Student: The target is a phage tail assembly chaperone from Gemmata.

Target sequence: MTKDDVLRAARGKPVPFEFDGFTCLLRPLSYGERQELFAWGREHAQEQGSGLALQGRLVLMALCDETGVALLEPTDLNQFGGPLVDAIALEITRRNGLDGQGSGEPGKGQSPTTPS

Starting minibinder: SSEEEVREAAEKVREAAETAKDKLRSGDPEADYAVFRALMISHKEYAELRRLGISDEEANKVLSALSEVFRQ

Predicted starting complex, target first:
């Protein structure tokens, strides 16, 4: 197994997403991208509109071509409807475990057998 | 009422932001994740109020709740 084989497997495959007739490919966020995203959040949390900007950053990181290369530049999102950006960003958070980790410790998350 | 919806949304956002700030102060390993979630929640609540027809001026109180906590 080569280094390239390891890195290719570690990146994960782009997986289709569909919303209201729109289709695209989303890939997992890398370790470095998660760190960059969290650092950005810390630096900008006090700014008005940081939540909207965070949505856009998620889309720019994960929306990709078939090889996992990012397709969009920041100004391209100006062409997207707000509900579409929101839907894509939400799916990225879901696929990367970013919506579930806020409820508990890693490895201590709620199991399917936990009473509700 | 739209005033109640804004107040409830702002309370959710403020609570998430305060939790994140407390984690930052304590050095909690979940602090960065909590900040991320607070930002996501703030936008989600703002967008929902706007979808319901609440004015930009009133819905912006939700965004202000987030920024105010982190500015303290």
């Amino acid at each position: 197994m080569t280094k390239d084989d390891v890195l290719r497997a570690a990146r994960g495959k782009p997986v289709p997403f569909e919303f209201d007739g729109f289709t695209c490919l989303l890939r997992p966020l890398s370790y470095g991208e998660r760190q960059e995203l969290f650092a950005w959040g810390r630096e900008h949390a006090q700014e008005q509109g940081s939540g909207l900007a965070l949505q856009g950053r998620l889309v720019l990181m994960a929306l990709c071509d078939e090889t996992g290369v990012a397709l969009l530049e920041p100004t391209d999102l100006n062409q997207f409807g707000g509900p579409l950006v929101d839907a894509i960003a939400l799916e990225i958070t879901r696929r990367n475990g970013l919506d579930g980790q806020g409820s508990g410790e890693p490895g201590k998350g709620q199991s399917p057998t936990t009473p509700s | 009422s739209s005033e109640e919806e804004v107040r409830e949304a702002a309370e959710k956002v403020r609570e998430a932001a305060e939790t994140a700030k407390d984690k930052l102060r304590s050095g909690d390993p979940e602090a960065d994740y909590a900040v991320f979630r607070a930002l996501m929640i703030s936008h989600k609540e703002y967008a929902e109020l706007r979808r319901l027809g609440i004015s930009d001026e009133e819905a912006n109180k939700v965004l202000s709740a987030l920024s105010e906590v982190f500015r303290q």

All structures and binding outcomes here are computed predictions, not measurements.

What happens to binding with S64R/F70I? Binder Ser64 hydrogen-bonds to target Gln48, and binder Phe70 rests on target Ala45 and Gln46.

Tutor: Predicted binding falls sharply. Arg64 touches target Gln48 without the hydrogen bond, while Ile70 keeps the ring's partners. Isoleucine's smaller surface may be responsible, though the two edits are not separated.

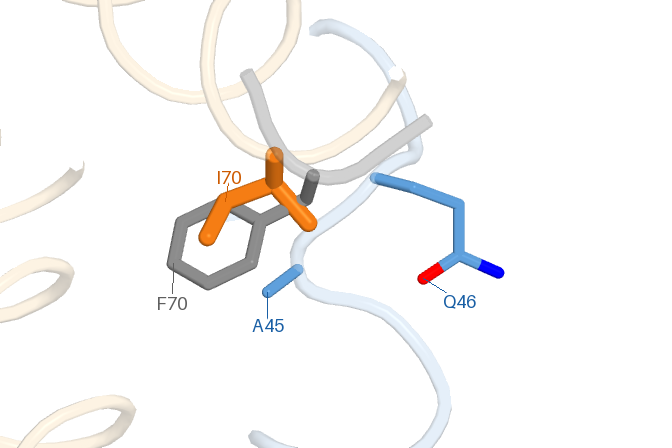
F70I beside target Ala45 and Gln46, with the old side chain gray, the new one orange and target residues blue. Here and below, any dashes link polar atoms that lie close in one sampled model; some don't hold up in repeat predictions, and the text doesn't count them.

Student: Is Y33F/F70H a better binder than the parent? Besides changing Phe70, it replaces Tyr33, which hydrogen-bonds to the target backbone at Leu98 and Gly100.

Tutor: No, it is predicted to be far poorer. No reliable pose emerges, so blaming the missing hydroxyl or the more polar histidine is conjecture.

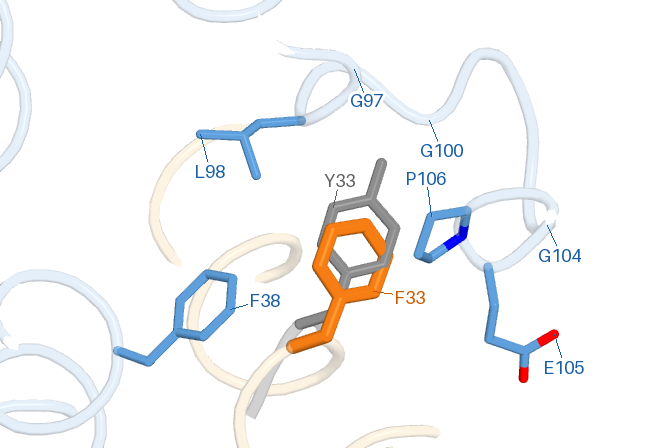
Y33F with target Phe38, Leu98 and Gly100.

Student: Is K12R/L63E worse than the parent? Lys12 has no stable target contact, and Leu63 only grazes target Gln48.

Tutor: No, it is predicted to be better and becomes the parent. Arg12 stays off the interface, while Glu63 lightly brushes target residues Gln48 through Leu52. A carboxylate may suit that glycine-rich stretch of backbone, but neither edit is tested alone.

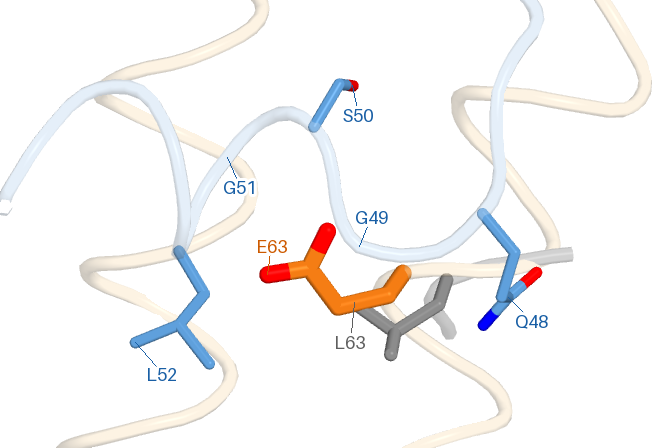
L63E beside target residues Gln48 through Leu52.

Student: How would you rate Y33K/R37I for affinity? Tyr33 now contacts target Phe38 and Leu98 and bonds to the Gly100 backbone; binder Arg37 skims target Asp99 and Gly100.

Tutor: Strongly negative, by prediction. Lys33 keeps target Leu98 and bonds to the Gly97 backbone but loses Phe38; Ile37 meets target Gly100. Losing the aromatic contact may outweigh these gains.

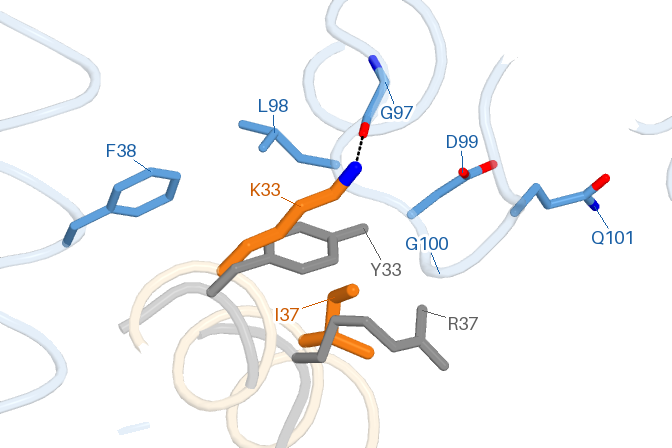
Y33K/R37I with target Phe38, Gly97, Leu98 and Gly100.

Student: Should I expect a boost from L24V/D32P? Leu24 leans on target Arg42, while Asp32 forms a salt bridge with that arginine and touches target Phe38.

Tutor: No, expect a steep decline. Pro32 retains target Phe38, but both positions let go of Arg42. Proline may also strain the binder's second helix.

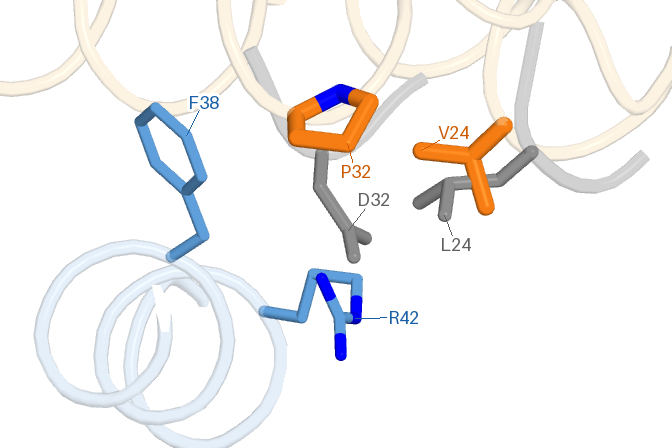
L24V/D32P with target Phe38 and Arg42.

Student: What happens with D32P/A47I? It changes the salt-bridging Asp32 again, plus Ala47, which just reaches target Asp86.

Tutor: Computed binding drops greatly, with no dependable pose. Both Pro32 mutants fare badly, which casts suspicion on that edit without isolating it.

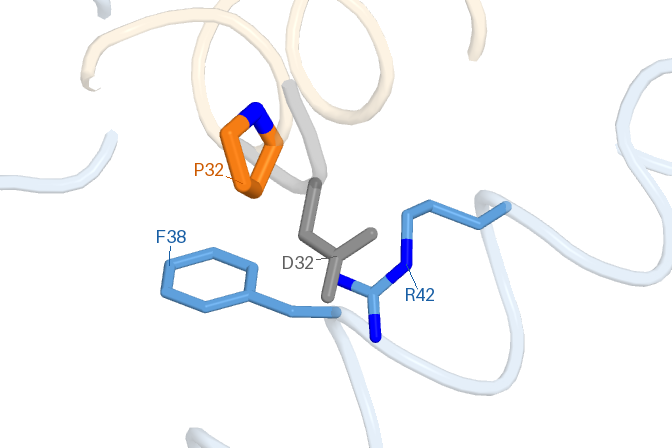
D32P with target Phe38 and Arg42.

Student: Does L39I/H43Q beat the parent? Leu39 sits against target Ala45, Ser50, Gly51 and Leu54. His43 contacts target Gly51, Leu52 and Gln55 and hydrogen-bonds to Asp86.

Tutor: No, it is modelled as a poorer binder. Ile39 trades target Gly51 for Gly41, and Gln43 bonds to the target's Leu52 backbone instead of Asp86. Binder Met40 also loses target Gln55 and Thr93, suggesting a looser central fit.

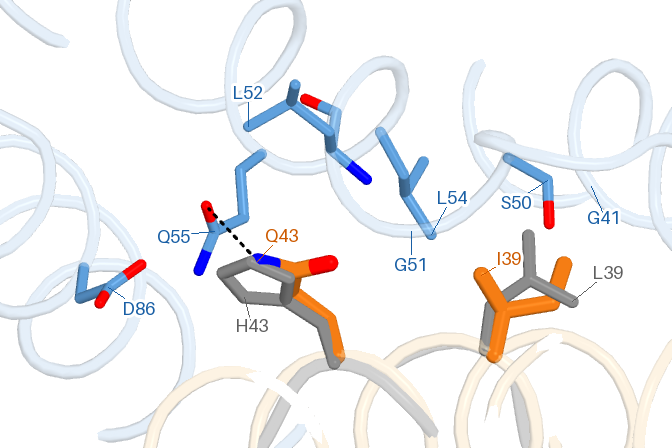
L39I/H43Q with target Gly41, Gly51, Leu52 and Asp86.

Student: Is the L24A/L39V mutant worse? It shortens both Leu24, against target Arg42, and the central Leu39.

Tutor: Yes, much worse in the prediction. Ala24 loses target Arg42, Val39 loses target Gly51, and binder Tyr33 drops its bond to target Gly100. The shorter side chains probably leave gaps.

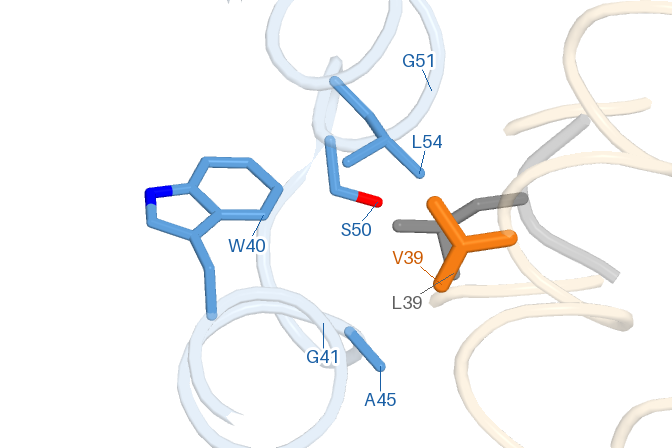
L39V with target Ala45, Ser50, Gly51 and Leu54.

Student: Is L24I/R71L positive, negative or null for affinity? Leu24 touches target Arg42; Arg71 lies against target Gln46 and bonds to its backbone.

Tutor: Strongly negative, as computed. Both new residues keep those neighbors, but leucine's side chain cannot hydrogen-bond, a plausible cost at position 71.

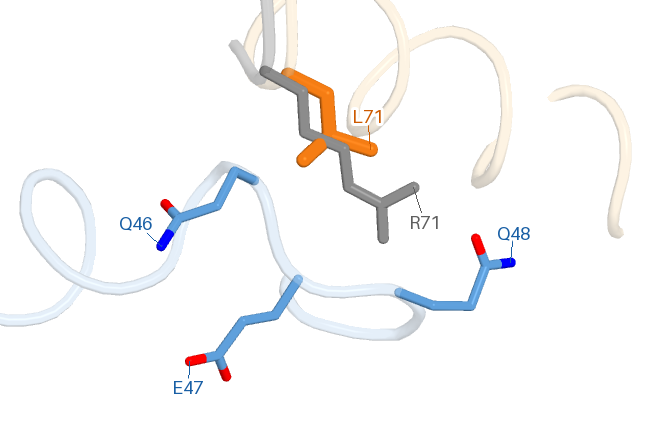
R71L with target Gln46, Glu47 and Gln48.

Student: Should M40E/S67R boost binding? Met40 nestles among target Leu54, Gln55, Leu58 and Thr93. Ser67 touches target Gln46 and bonds to Gln48.

Tutor: No, expect a large decline. Glu40 contacts only target Asp99, probably because a charge suits the largely hydrophobic patch poorly. Arg67 spreads over target Gln46 through Gln48, and hydrogen bonds from binder positions 33, 64, 67 and 71 disappear, so either edit could hurt.

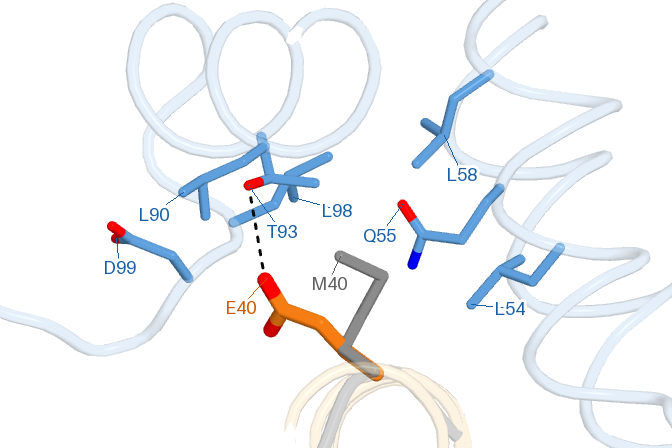
M40E with target Leu54, Leu58, Thr93 and Asp99.

Student: What does Y33T/R71S do? Tyr33 and Arg71 bond to the target backbone at Gly100 and Gln46, respectively.

Tutor: Predicted binding decreases. Thr33 and Ser71 make only glancing contact with the old partners. Both are polar, but they seem too short to keep those bonds.

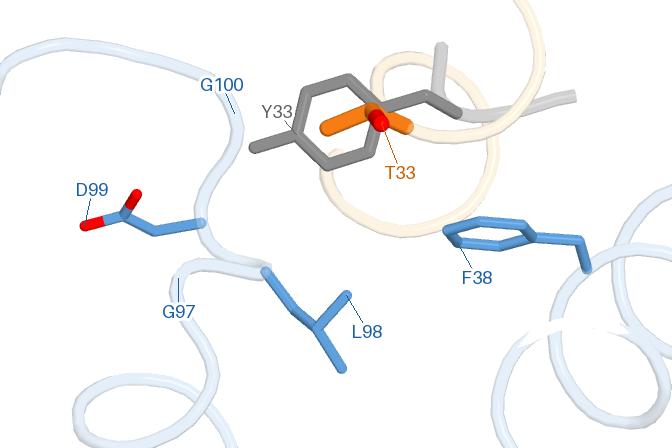
Y33T with target Phe38, Leu98 and Gly100.

Student: Is R37M/F70Y the better binder? Arg37 hardly reaches target Asp99 and Gly100, and Phe70 covers target Ala45 and Gln46.

Tutor: No, it is predicted to be much poorer. Met37 meets target Asp99, Tyr70 keeps the same partners, and binder Ser67 loses its bond to target Gln48. These shifts do not readily explain so large a drop.

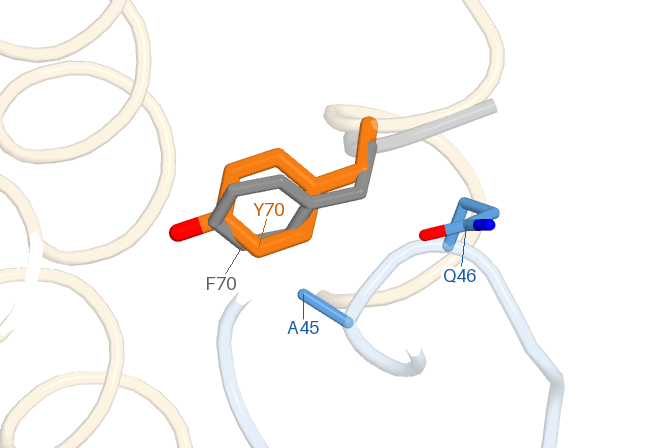
F70Y with target Ala45 and Gln46, the old binder laid onto the new pose.

Student: Is the D32R/F36Y mutant worse? Asp32 pairs with target Arg42, and Phe36 sits among target Phe38, Leu54 and Leu98.

Tutor: Yes, far worse by prediction, with no trustworthy pose. Arg32 may repel target Arg42, and the added hydroxyl may fit poorly among hydrophobic neighbors.

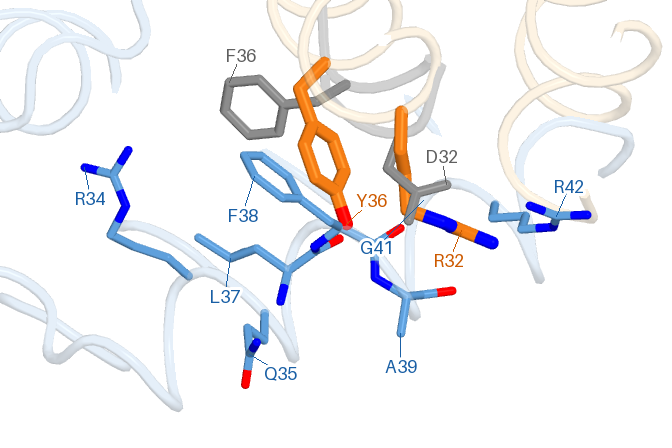
D32R/F36Y with target Leu37, Phe38 and Arg42, the mutant laid onto the parent's pose.

Student: How would you rate Y33L/F70I? Tyr33 lies on target Phe38 and Leu98, and Phe70 on target Ala45 and Gln46.

Tutor: Strongly negative, as modelled. Leu33 and Ile70 keep those contacts, but the bonds from binder position 33 to target Gly100 and from binder Ser67 to target Gln48 vanish. Hydrophobicity alone seems insufficient at one or both sites.

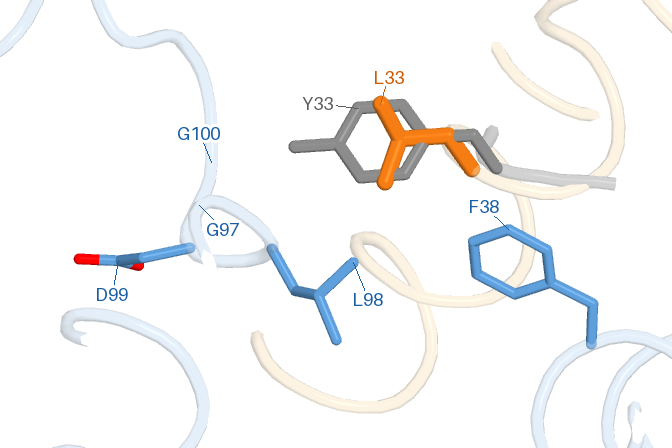
Y33L with target Phe38, Leu98 and Gly100.

Student: Should I expect a boost from R37A/L66Y? Arg37 skims target Asp99 and Gly100, and Leu66 grazes target Ala45 and Ser50.

Tutor: No, expect a sharp decline. Ala37 loses touch and Tyr66 stays marginal. Binder Asp32, Tyr33 and Leu39 all shed contacts, so the harm may be indirect.

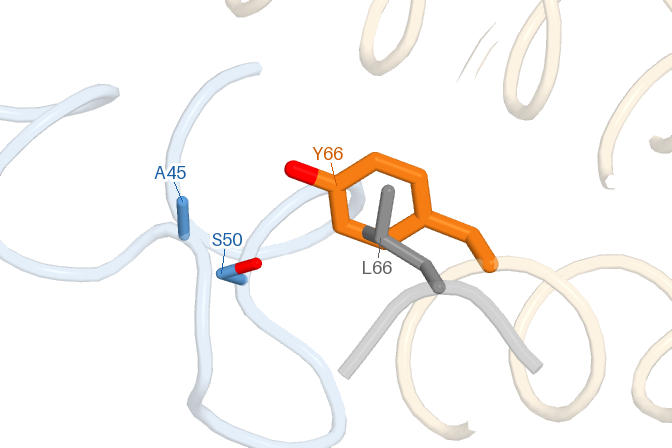
L66Y with target Ala45 and Ser50.

Student: What happens with D32K/R51N? Asp32 bridges to target Arg42, while binder Arg51 has no lasting target contact.

Tutor: Predicted binding plunges, and the pose is uncertain. A positive charge facing target Arg42 is again the likely problem.

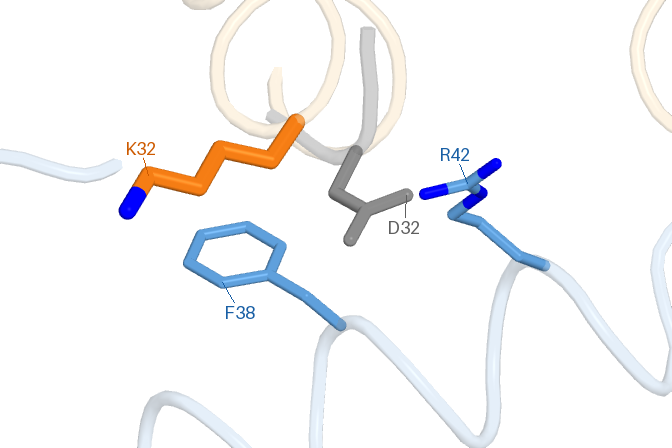
D32K with target Phe38 and Arg42.

Student: Is A47Y/E63L better than the parent? Ala47 lightly touches target Asp86, and Glu63 brushes target Gln48 through Leu52.

Tutor: No, it is computed to be far poorer, although Tyr47 settles against target Asp86 and Leu63 against target Leu52. The contacts do not explain it; crowding or the lost carboxylate might.

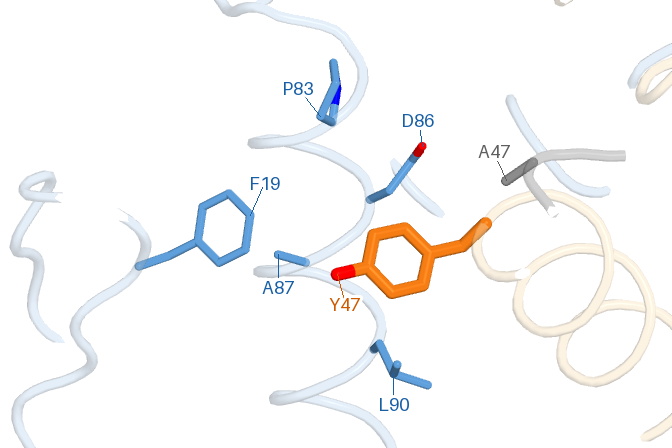
A47Y with target Pro83, Asp86 and Leu90.

Student: Is the H43F/S64R mutant worse? His43 lies against target Gly51, Leu52 and Gln55 and bonds to Asp86; Ser64 bonds to target Gln48.

Tutor: No, it is predicted to be better and becomes the parent. Both bonds go, but Phe43 also reaches target Leu54, Leu58 and Ala89, while Arg64 only grazes target Gln48. Fuller hydrophobic burial probably helps, though the edits are not separated.

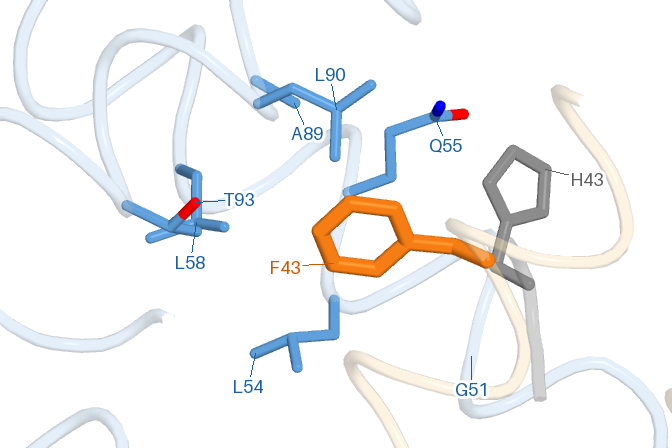
H43F with target Leu54, Gln55, Leu58 and Ala89.

Student: Is V13A/L39I positive, negative or null? Val13 is off the interface, and Leu39 contacts target Ala45, Ser50, Gly51 and Leu54.

Tutor: Strongly negative, by prediction. Ile39 gains target Gly41 but loses Ser50 and Gly51. Branching near the backbone may fit poorly here, and Ala13 could weaken the binder's fold.

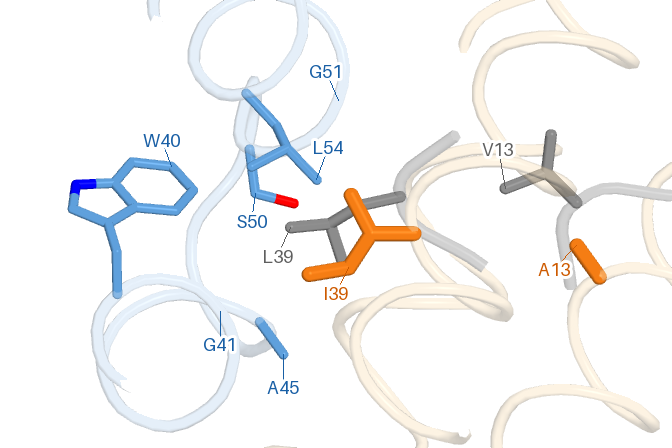
V13A/L39I with target Gly41, Ser50, Gly51 and Leu54.

Student: Which design comes out best?

Tutor: The one carrying K12R/H43F/L63E/S64R, predicted to bind better than the start, with a confidently modelled interface.

Final sequence: SSEEEVREAAERVREAAETAKDKLRSGDPEADYAVFRALMISFKEYAELRRLGISDEEANKVERALSEVFRQ

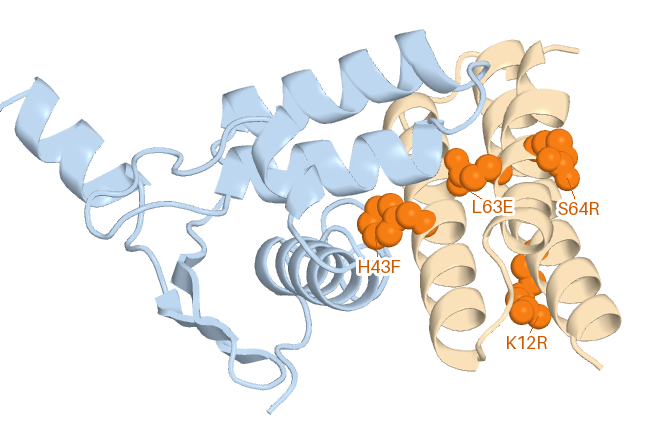
The final complex, with the target pale blue, the binder pale orange and side chains that differ from the start as orange spheres.

Student: What does this target want from a binder?

Tutor: The predictions favor a hydrophobic face on the binder's second helix, where Phe36, Leu39, Met40 and Phe43 cover target Phe38, Leu54, Leu58 and Leu98. Nearby, they favor acidic Asp32 and nonpolar Leu24 against target Arg42, and Tyr33 against target Phe38. Binder Ala47 stays small beside target Asp86, which forms a salt bridge with binder Arg50.

On the third helix, they favor Phe70 over target Ala45 and Gln46, surrounded by hydrogen bonds: Glu63 to the target backbone at Ser50 and Gly51, Ser67 to target Gln48, and Arg71 to the target's Gln46 backbone.

Because the edits come in pairs, single-position lessons are inferences. Still, the predictions argue against proline or positive charge at binder position 32, beta-branching at 39, an acid at 40, and replacing Tyr33, Phe70 or Arg71.